The target is bacterial large ribosomal subunit protein uL24.

Target sequence: MAQNKLHVKKGDMVVVISGKDKGKKGRVLQAFPKEGKVIVEGVNVVTKHRKATRPQKPGGIIHQEAPIHSSKVMLYCENCGRGVRYGIKILENGEKVRYCKRCNETL

Starting minibinder, the first reference: MSLDELVFEEVKEELKEEFDPEDMREAYRAFNEETGGGADDEEDAAIWKDMLREFIKDFVKEKRRERS

Folding the sequences together gives this model.
């Protein structure tokens, strides 16, 4: 329970594999490991009402990505052109990198 | 029994009160096509299980919307 690890992280290119946004691709804008959720650019966009806080920042209607369950996305491999599972490999310099299990390219 | 089949049986038991077994098996086949199948190790099994559970829910609900 103390280890809240997601299979994707901020900055990753991911694709939605199910639900209303299935097939959409985007970068992870924010990850919430403890909640098991992510915010993905262009995915689950909702309309919000924002109250005016001062004259230079008027309130109104904004469109903002809302969190989705991280299980709905897969890491996107540009080489394969689809969502893929990843593995971990250790480079000669000792660094760990993710690789696409479908084509073996570094992700 | 493979690790991914064990995971499916666990998810199926968790969702049996909500979804029909035949619908869940159909979703499992579609999930394997989407993901390439097979959990590689036990450390990733929890993530795989979460992915499968959510996929089944979405797949079966989407199928129900198409019927109505």
């Amino acid at each position: 329970m103390a280890q809240n690890k997601l299979h994707v992280k901020k900055g990753d290119m991911v694709v939605v594999i199910s639900g209303k946004d299935k097939g959409k691709k985007g970068r992870v804008l924010q990850a919430f490991p403890k909640e098991g959720k992510v915010i993905v650019e262009g995915v689950n966009v909702v309309t919000k009402h924002r109250k005016a806080t001062r004259p230079q920042k008027p309130g109104g209607i904004i469109h903002q990505e809302a969190p989705i369950h991280s299980s709905k996305v897969m890491l996107y491999c540009e080489n394969c052109g689809r969502g893929v599972r990843y593995g971990i490999k250790i480079l000669e310099n000792g660094e760990k990198v993710r690789y696409c299990k479908r084509c073996n390219e570094t992700l | 029994m493979s690790l991914d089949e064990l995971v499916f049986e666990e998810v199926k038991e968790e969702l049996k009160e909500e979804f029909d077994p035949e619908d869940m098996r159909e979703a499992y086949r579609a999930f394997n096509e989407e993901t390439g199948g097979g959990a590689d190790d036990e450390e990733d099994a929890a993530i795989w299980k979460d992915m499968l559970r959510e996929f089944i829910k979405d797949f079966v609900k989407e199928k129900r919307r198409e019927r109505s």

All structures and effects on binding are computed rather than measured, and reflect how a structure prediction model judges the interface.

## Mutant 1: T35V and D58Q

As far as binding goes, T35V with D58Q is predicted to be detrimental. In the reference, Thr35 of helix 2 rests against the target's Met74. Asp58 of helix 3 lies against the target's Ser18 and Gly19, hydrogen-bonds to that serine and forms a salt bridge with target Lys72. The replacements remove a hydroxyl and a negative charge, and the mutant cannot be placed reliably on the target. Either loss could be responsible.

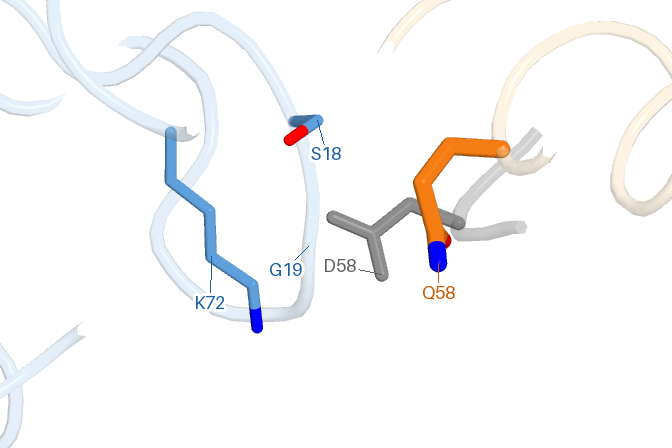
D58Q, with the old side chain in gray, the new one in orange, and target Ser18, Gly19 and Lys72 in blue. In every panel, a dashed line is a polar contact in that particular model; the description keeps to bonds found in a majority of the models.

## Mutant 2: D50A

With D50A in place, the target is expected to be engaged about as well as by the reference. Aspartate and alanine alike only graze the target's Ser71 from helix 3, so this carboxylate seems to add little. The reference is unchanged.

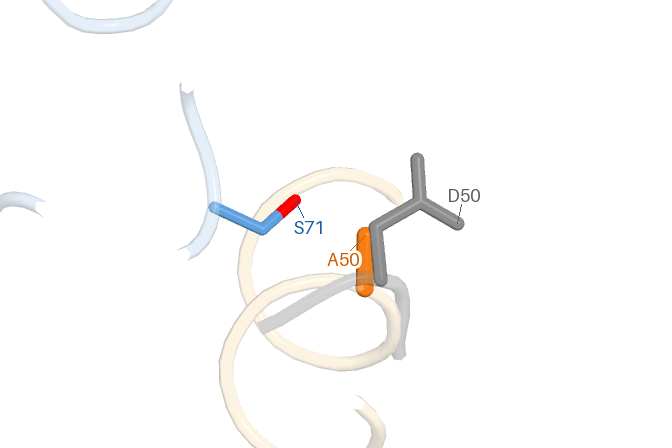
D50A beside target Ser71.

## Mutant 3: D40Y and W48D

With D40Y and W48D, the binder is modelled as binding worse. The reference's loop residue Asp40 pairs with target Lys101, while Trp48 of helix 3 leans on target Arg85. The mutant gives up both that acid and that ring and has no dependable pose, but the two effects cannot be separated.

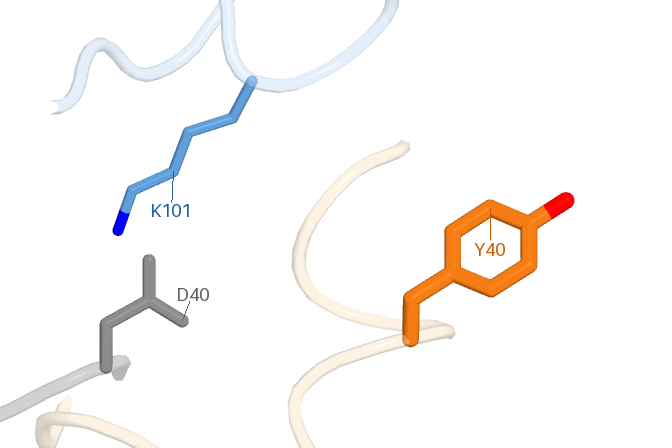
D40Y, overlaid on the reference pose, near target Lys101.

## Mutant 4: D58K

Carrying D58K, the binder is predicted to attach far less firmly. Lysine puts a positive charge where Asp58 paired with target Lys72, and it cannot accept a hydrogen bond from target Ser18. No convincing pose emerges, probably because an attraction has become a repulsion.

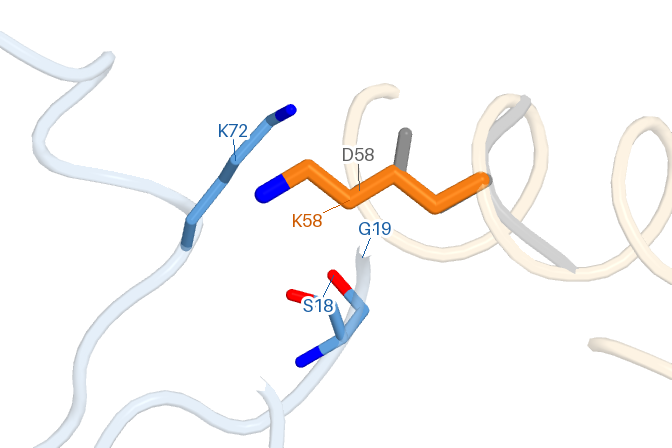
D58K, overlaid on the reference pose, with target Ser18, Gly19 and Lys72.

## Mutant 5: F31N and D40L

For predicted binding, F31N with D40L is harmful. Phe31 of helix 2 only brushes target Ile17, although its ring might help hold the binder's fold together. Leucine at 40 cannot keep the salt bridge to target Lys101, and the mutant's placement is uncertain. Both mutants lacking Asp40 fare worse, but neither isolates it.

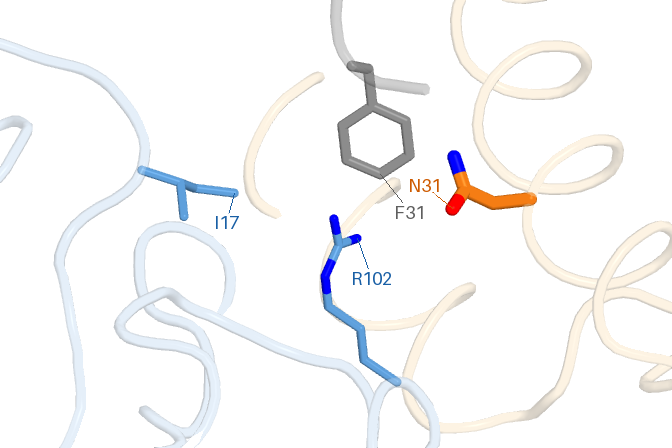
F31N, overlaid on the reference pose, near target Ile17 and Arg102.

## Mutant 6: E54D

With E54D in place, modelled engagement of the target is about the same. Glu54 of helix 3 sits against target Ser71, and the shorter aspartate keeps that contact while adding a hydrogen bond to it. Such a bond may gain little when it merely replaces bonds to water. The replacement is not kept.

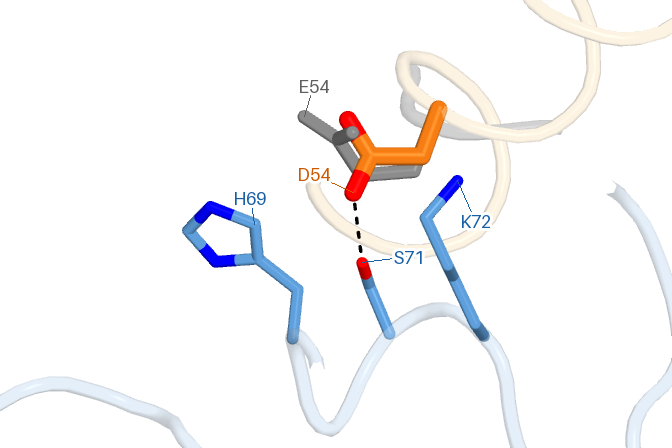
E54D with target His69, Ser71 and Lys72.

## Mutant 7: F55Y

The prediction for F55Y is that the binder holds the target much as before. The ring, on helix 3, trades its contact with target Ser18 for one with Ile17, and the binder's Met51 now reaches target His7. Either aromatic side chain appears acceptable, and the starting design remains the reference.

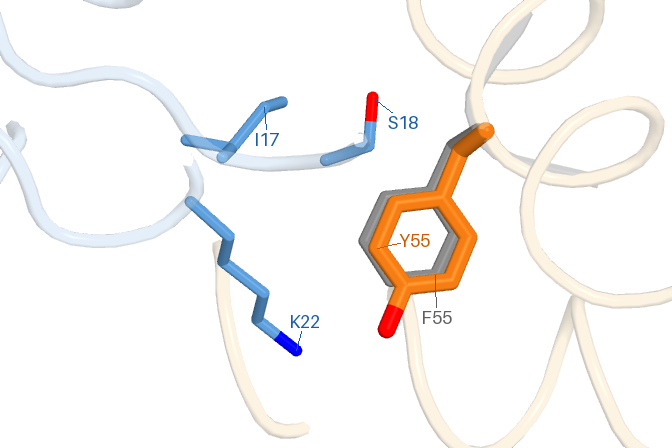
F55Y with target Ile17, Ser18 and Lys22.

## Mutant 8: E34W, T35D and D50V

Carrying E34W, T35D and D50V, the binder is expected to attach less firmly. In the reference, Glu34 of helix 2 forms a salt bridge with target Lys22 and a backbone hydrogen bond to target Arg82. Tryptophan removes that charge, while Asp35 brings a charge to the position facing the target's nonpolar Met74. Position 50 has little contact to lose. No reliable pose results, and no single replacement can be blamed.

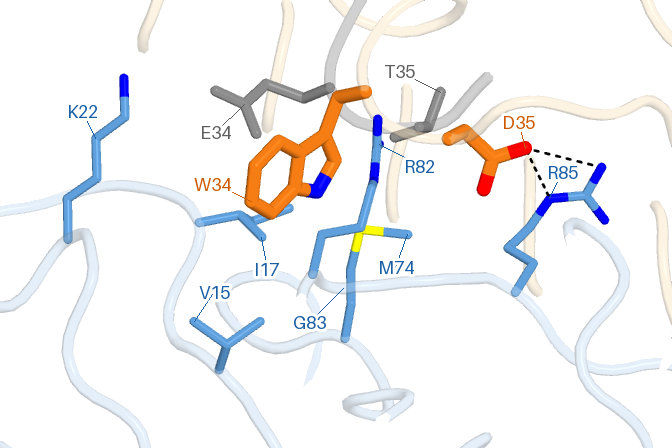
E34W and T35D among target residues including Ile17, Lys22, Met74 and Arg82.

## Mutant 9: F55D and D58Y

Where binding is concerned, F55D with D58Y is computed to be unfavorable. The binder loses both the ring that lies on target Ser18 and the carboxylate that links target Ser18 and Lys72, and it finds no clear pose. An acid and an aromatic ring apparently cannot simply swap places along this helix.

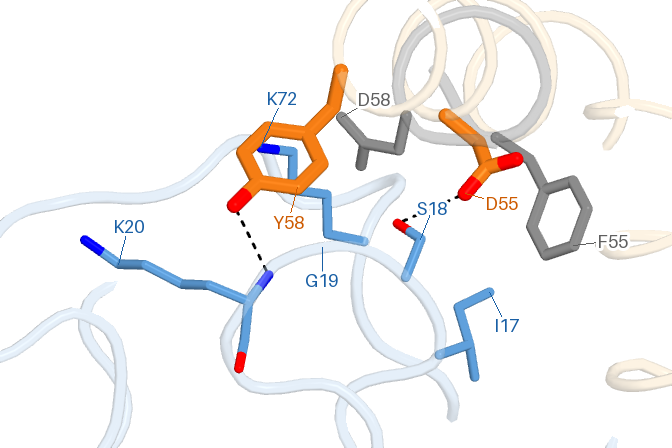
D58Y and F55D with target Ile17, Ser18, Gly19, Lys20 and Lys72.

## Mutant 10: D58H

With D58H in place, the target is predicted to be engaged less well than by the reference. Histidine can form hydrogen bonds, but it is bulkier than aspartate and offers target Lys72 no negative charge. The pose is again unresolved, which suggests that polarity alone is not enough here.

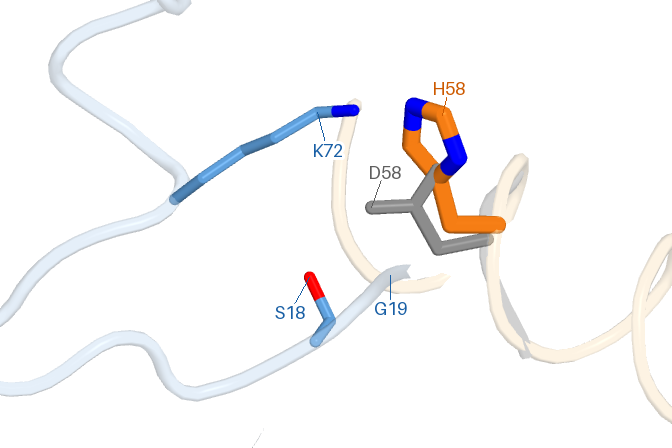
D58H, overlaid on the reference pose, with target Ser18, Gly19 and Lys72.

## Mutant 11: E34V, M51Q and F55Y

With E34V, M51Q and F55Y, the binder is modelled as binding better, and this mutant becomes the reference. Val34 keeps the backbone hydrogen bond to target Arg82 and makes a nonpolar contact with target Ile17. The salt bridge from position 34 is lost, but the binder's Glu62 now pairs with target Lys22.

On helix 3, Met51 lies against target Ser71 and Met74 before the change. Gln51 still touches Ser71, and its amide hydrogen-bonds to target His7 and the backbone of target Val73. Tyr55 covers both Ile17 and Ser18 of the target. Since F55Y alone is neutral, the gain probably involves one or both of the other replacements, perhaps together with the tyrosine.

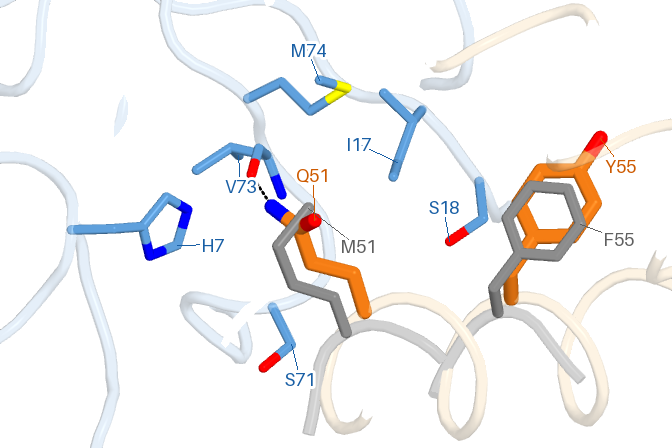
M51Q and F55Y with target His7, Ile17, Ser18, Ser71, Val73 and Met74.

## Mutant 12: D41L and D58K

Carrying D41L and D58K, the binder is predicted to attach far less firmly than the new reference. Loop residue Asp41 hardly meets target Lys101, whereas Asp58 has all its earlier contacts plus a hydrogen bond to the backbone of target Gly19. The mutant has no trustworthy pose. Given its effect alone on the starting design, D58K is the likelier cause.

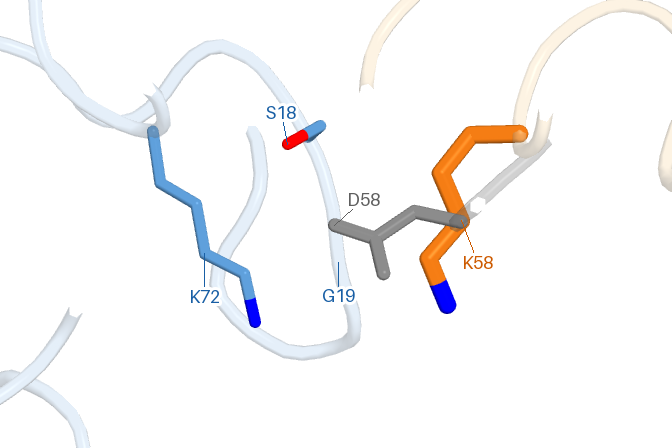
D58K with target Ser18, Gly19 and Lys72.

## Mutant 13: T35W

As far as computed binding goes, T35W is strongly detrimental. The small threonine fits against target Met74, and with tryptophan the binder can no longer be positioned with confidence. A nonpolar neighbor might seem to welcome a large ring, but there is probably no room for one.

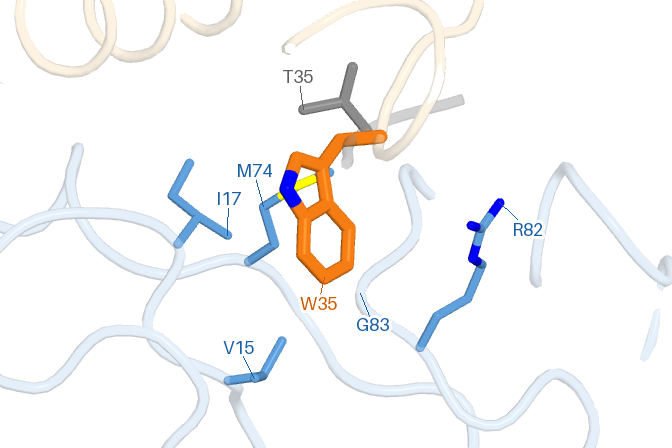
T35W with target Val15, Ile17, Met74, Arg82 and Gly83.

## Mutant 14: D23E and D44E

With D23E and D44E in place, the target is expected to be engaged better, and both replacements enter the reference. Position 23 of helix 2 has no lasting target contact in either form. Glu44 of helix 3 keeps the salt bridges that Asp44 makes to target Arg85 and Lys101, and the binder's Asp40 gains one to Arg85.

Meanwhile Trp48 leaves target Arg85, and Glu54 leaves target His69 and Ser71. The longer acid at 44 may let the charged cluster settle more favorably, although it is not tested alone.

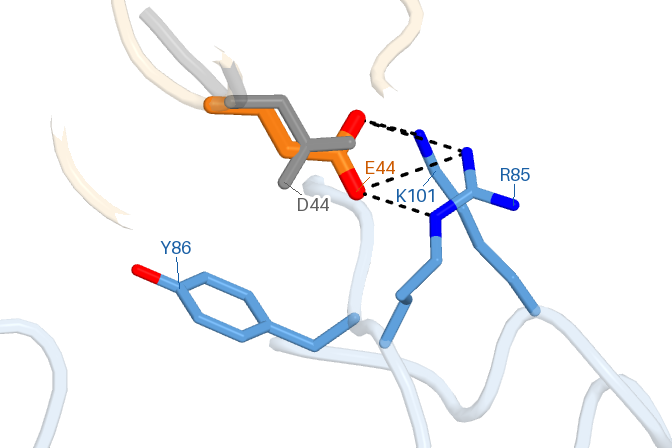
D44E with target Arg85, Tyr86 and Lys101.

## Mutant 15: D20S and S68Q

The prediction for D20S with S68Q is better binding, and both are carried forward. These loop positions make no consistent contact with the target before or after. The binder's Glu54 returns to target Ser71, but the contacts do not really explain the gain.

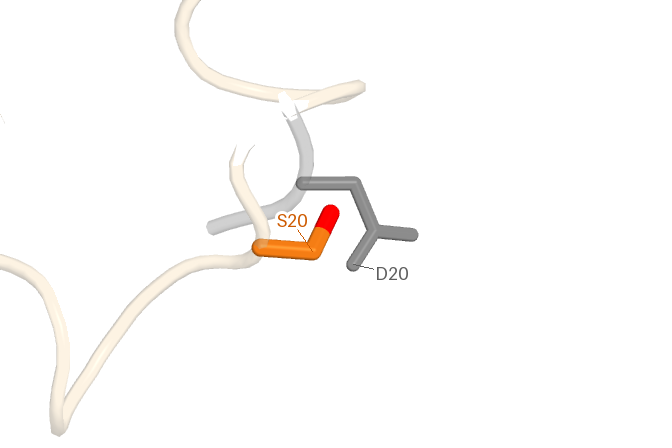
D20S, with no target residue near enough to be drawn.

## Mutant 16: W48M

Carrying W48M, the binder is predicted to attach far more firmly, and the replacement is kept. Trp48 has no persistent target contact in the reference, and Met48 makes none either. Elsewhere, the binder's Gly37 gains a backbone hydrogen bond to target Arg85, while Glu54 again parts from target Ser71. The slimmer, flexible methionine may let the loop before helix 3 settle against the target, though this is only an inference.

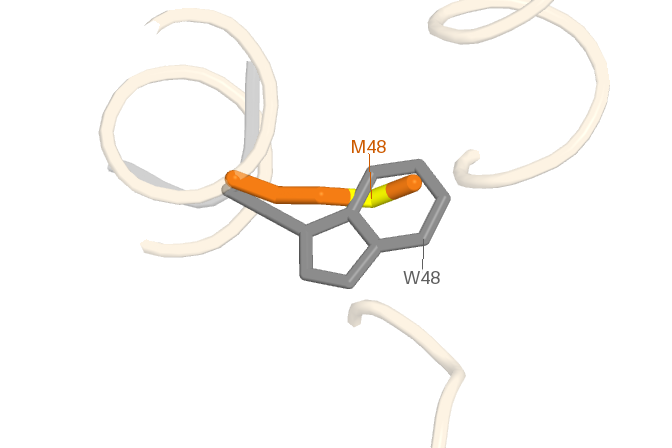
W48M, with no target residue close enough to appear.

## The final design and what the target favors

Mutant 16 is the best design overall, with far better predicted binding than the start and a confidently modelled interface. It carries D20S, D23E, E34V, D44E, W48M, M51Q, F55Y and S68Q.

Final sequence: MSLDELVFEEVKEELKEEFSPEEMREAYRAFNEVTGGGADDEEEAAIMKDQLREYIKDFVKEKRRERQ

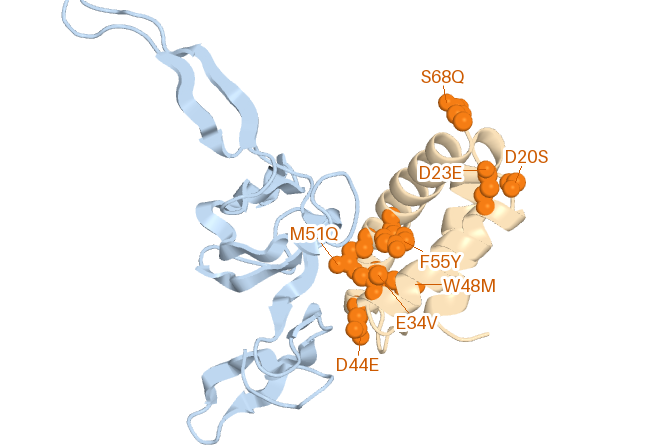
The final complex, with the target in pale blue, the binder in pale orange and side chains that differ from the start as orange spheres.

The predictions favor acids facing the target's basic residues. The clearest case is Asp58, which engages target Ser18, Gly19 and Lys72 together. Asp40 and Glu44 share target Arg85 and Lys101, and Glu62 meets target Lys22.

They also favor compact side chains on helix 2, with Val34 on target Ile17 and Thr35 on target Met74. Helix 3 supplies nonpolar Ile47 for target His7, an amide at 51 for the backbone of target Val73, and an aromatic ring at 55 for target Ile17 and Ser18. Backbone hydrogen bonds tie binder positions 33 and 34 to target Arg82, and Gly37 to target Arg85. In this setting, methionine is preferred to tryptophan at 48 despite making no steady contact, while positions 50 and 54 tolerate the single replacements tried.

The predictions argue most strongly against a positive charge at 58 and a bulky ring at 35. Every mutant that gives up Asp58 fares worse, and, on less direct evidence, the acid at 40 is also best retained.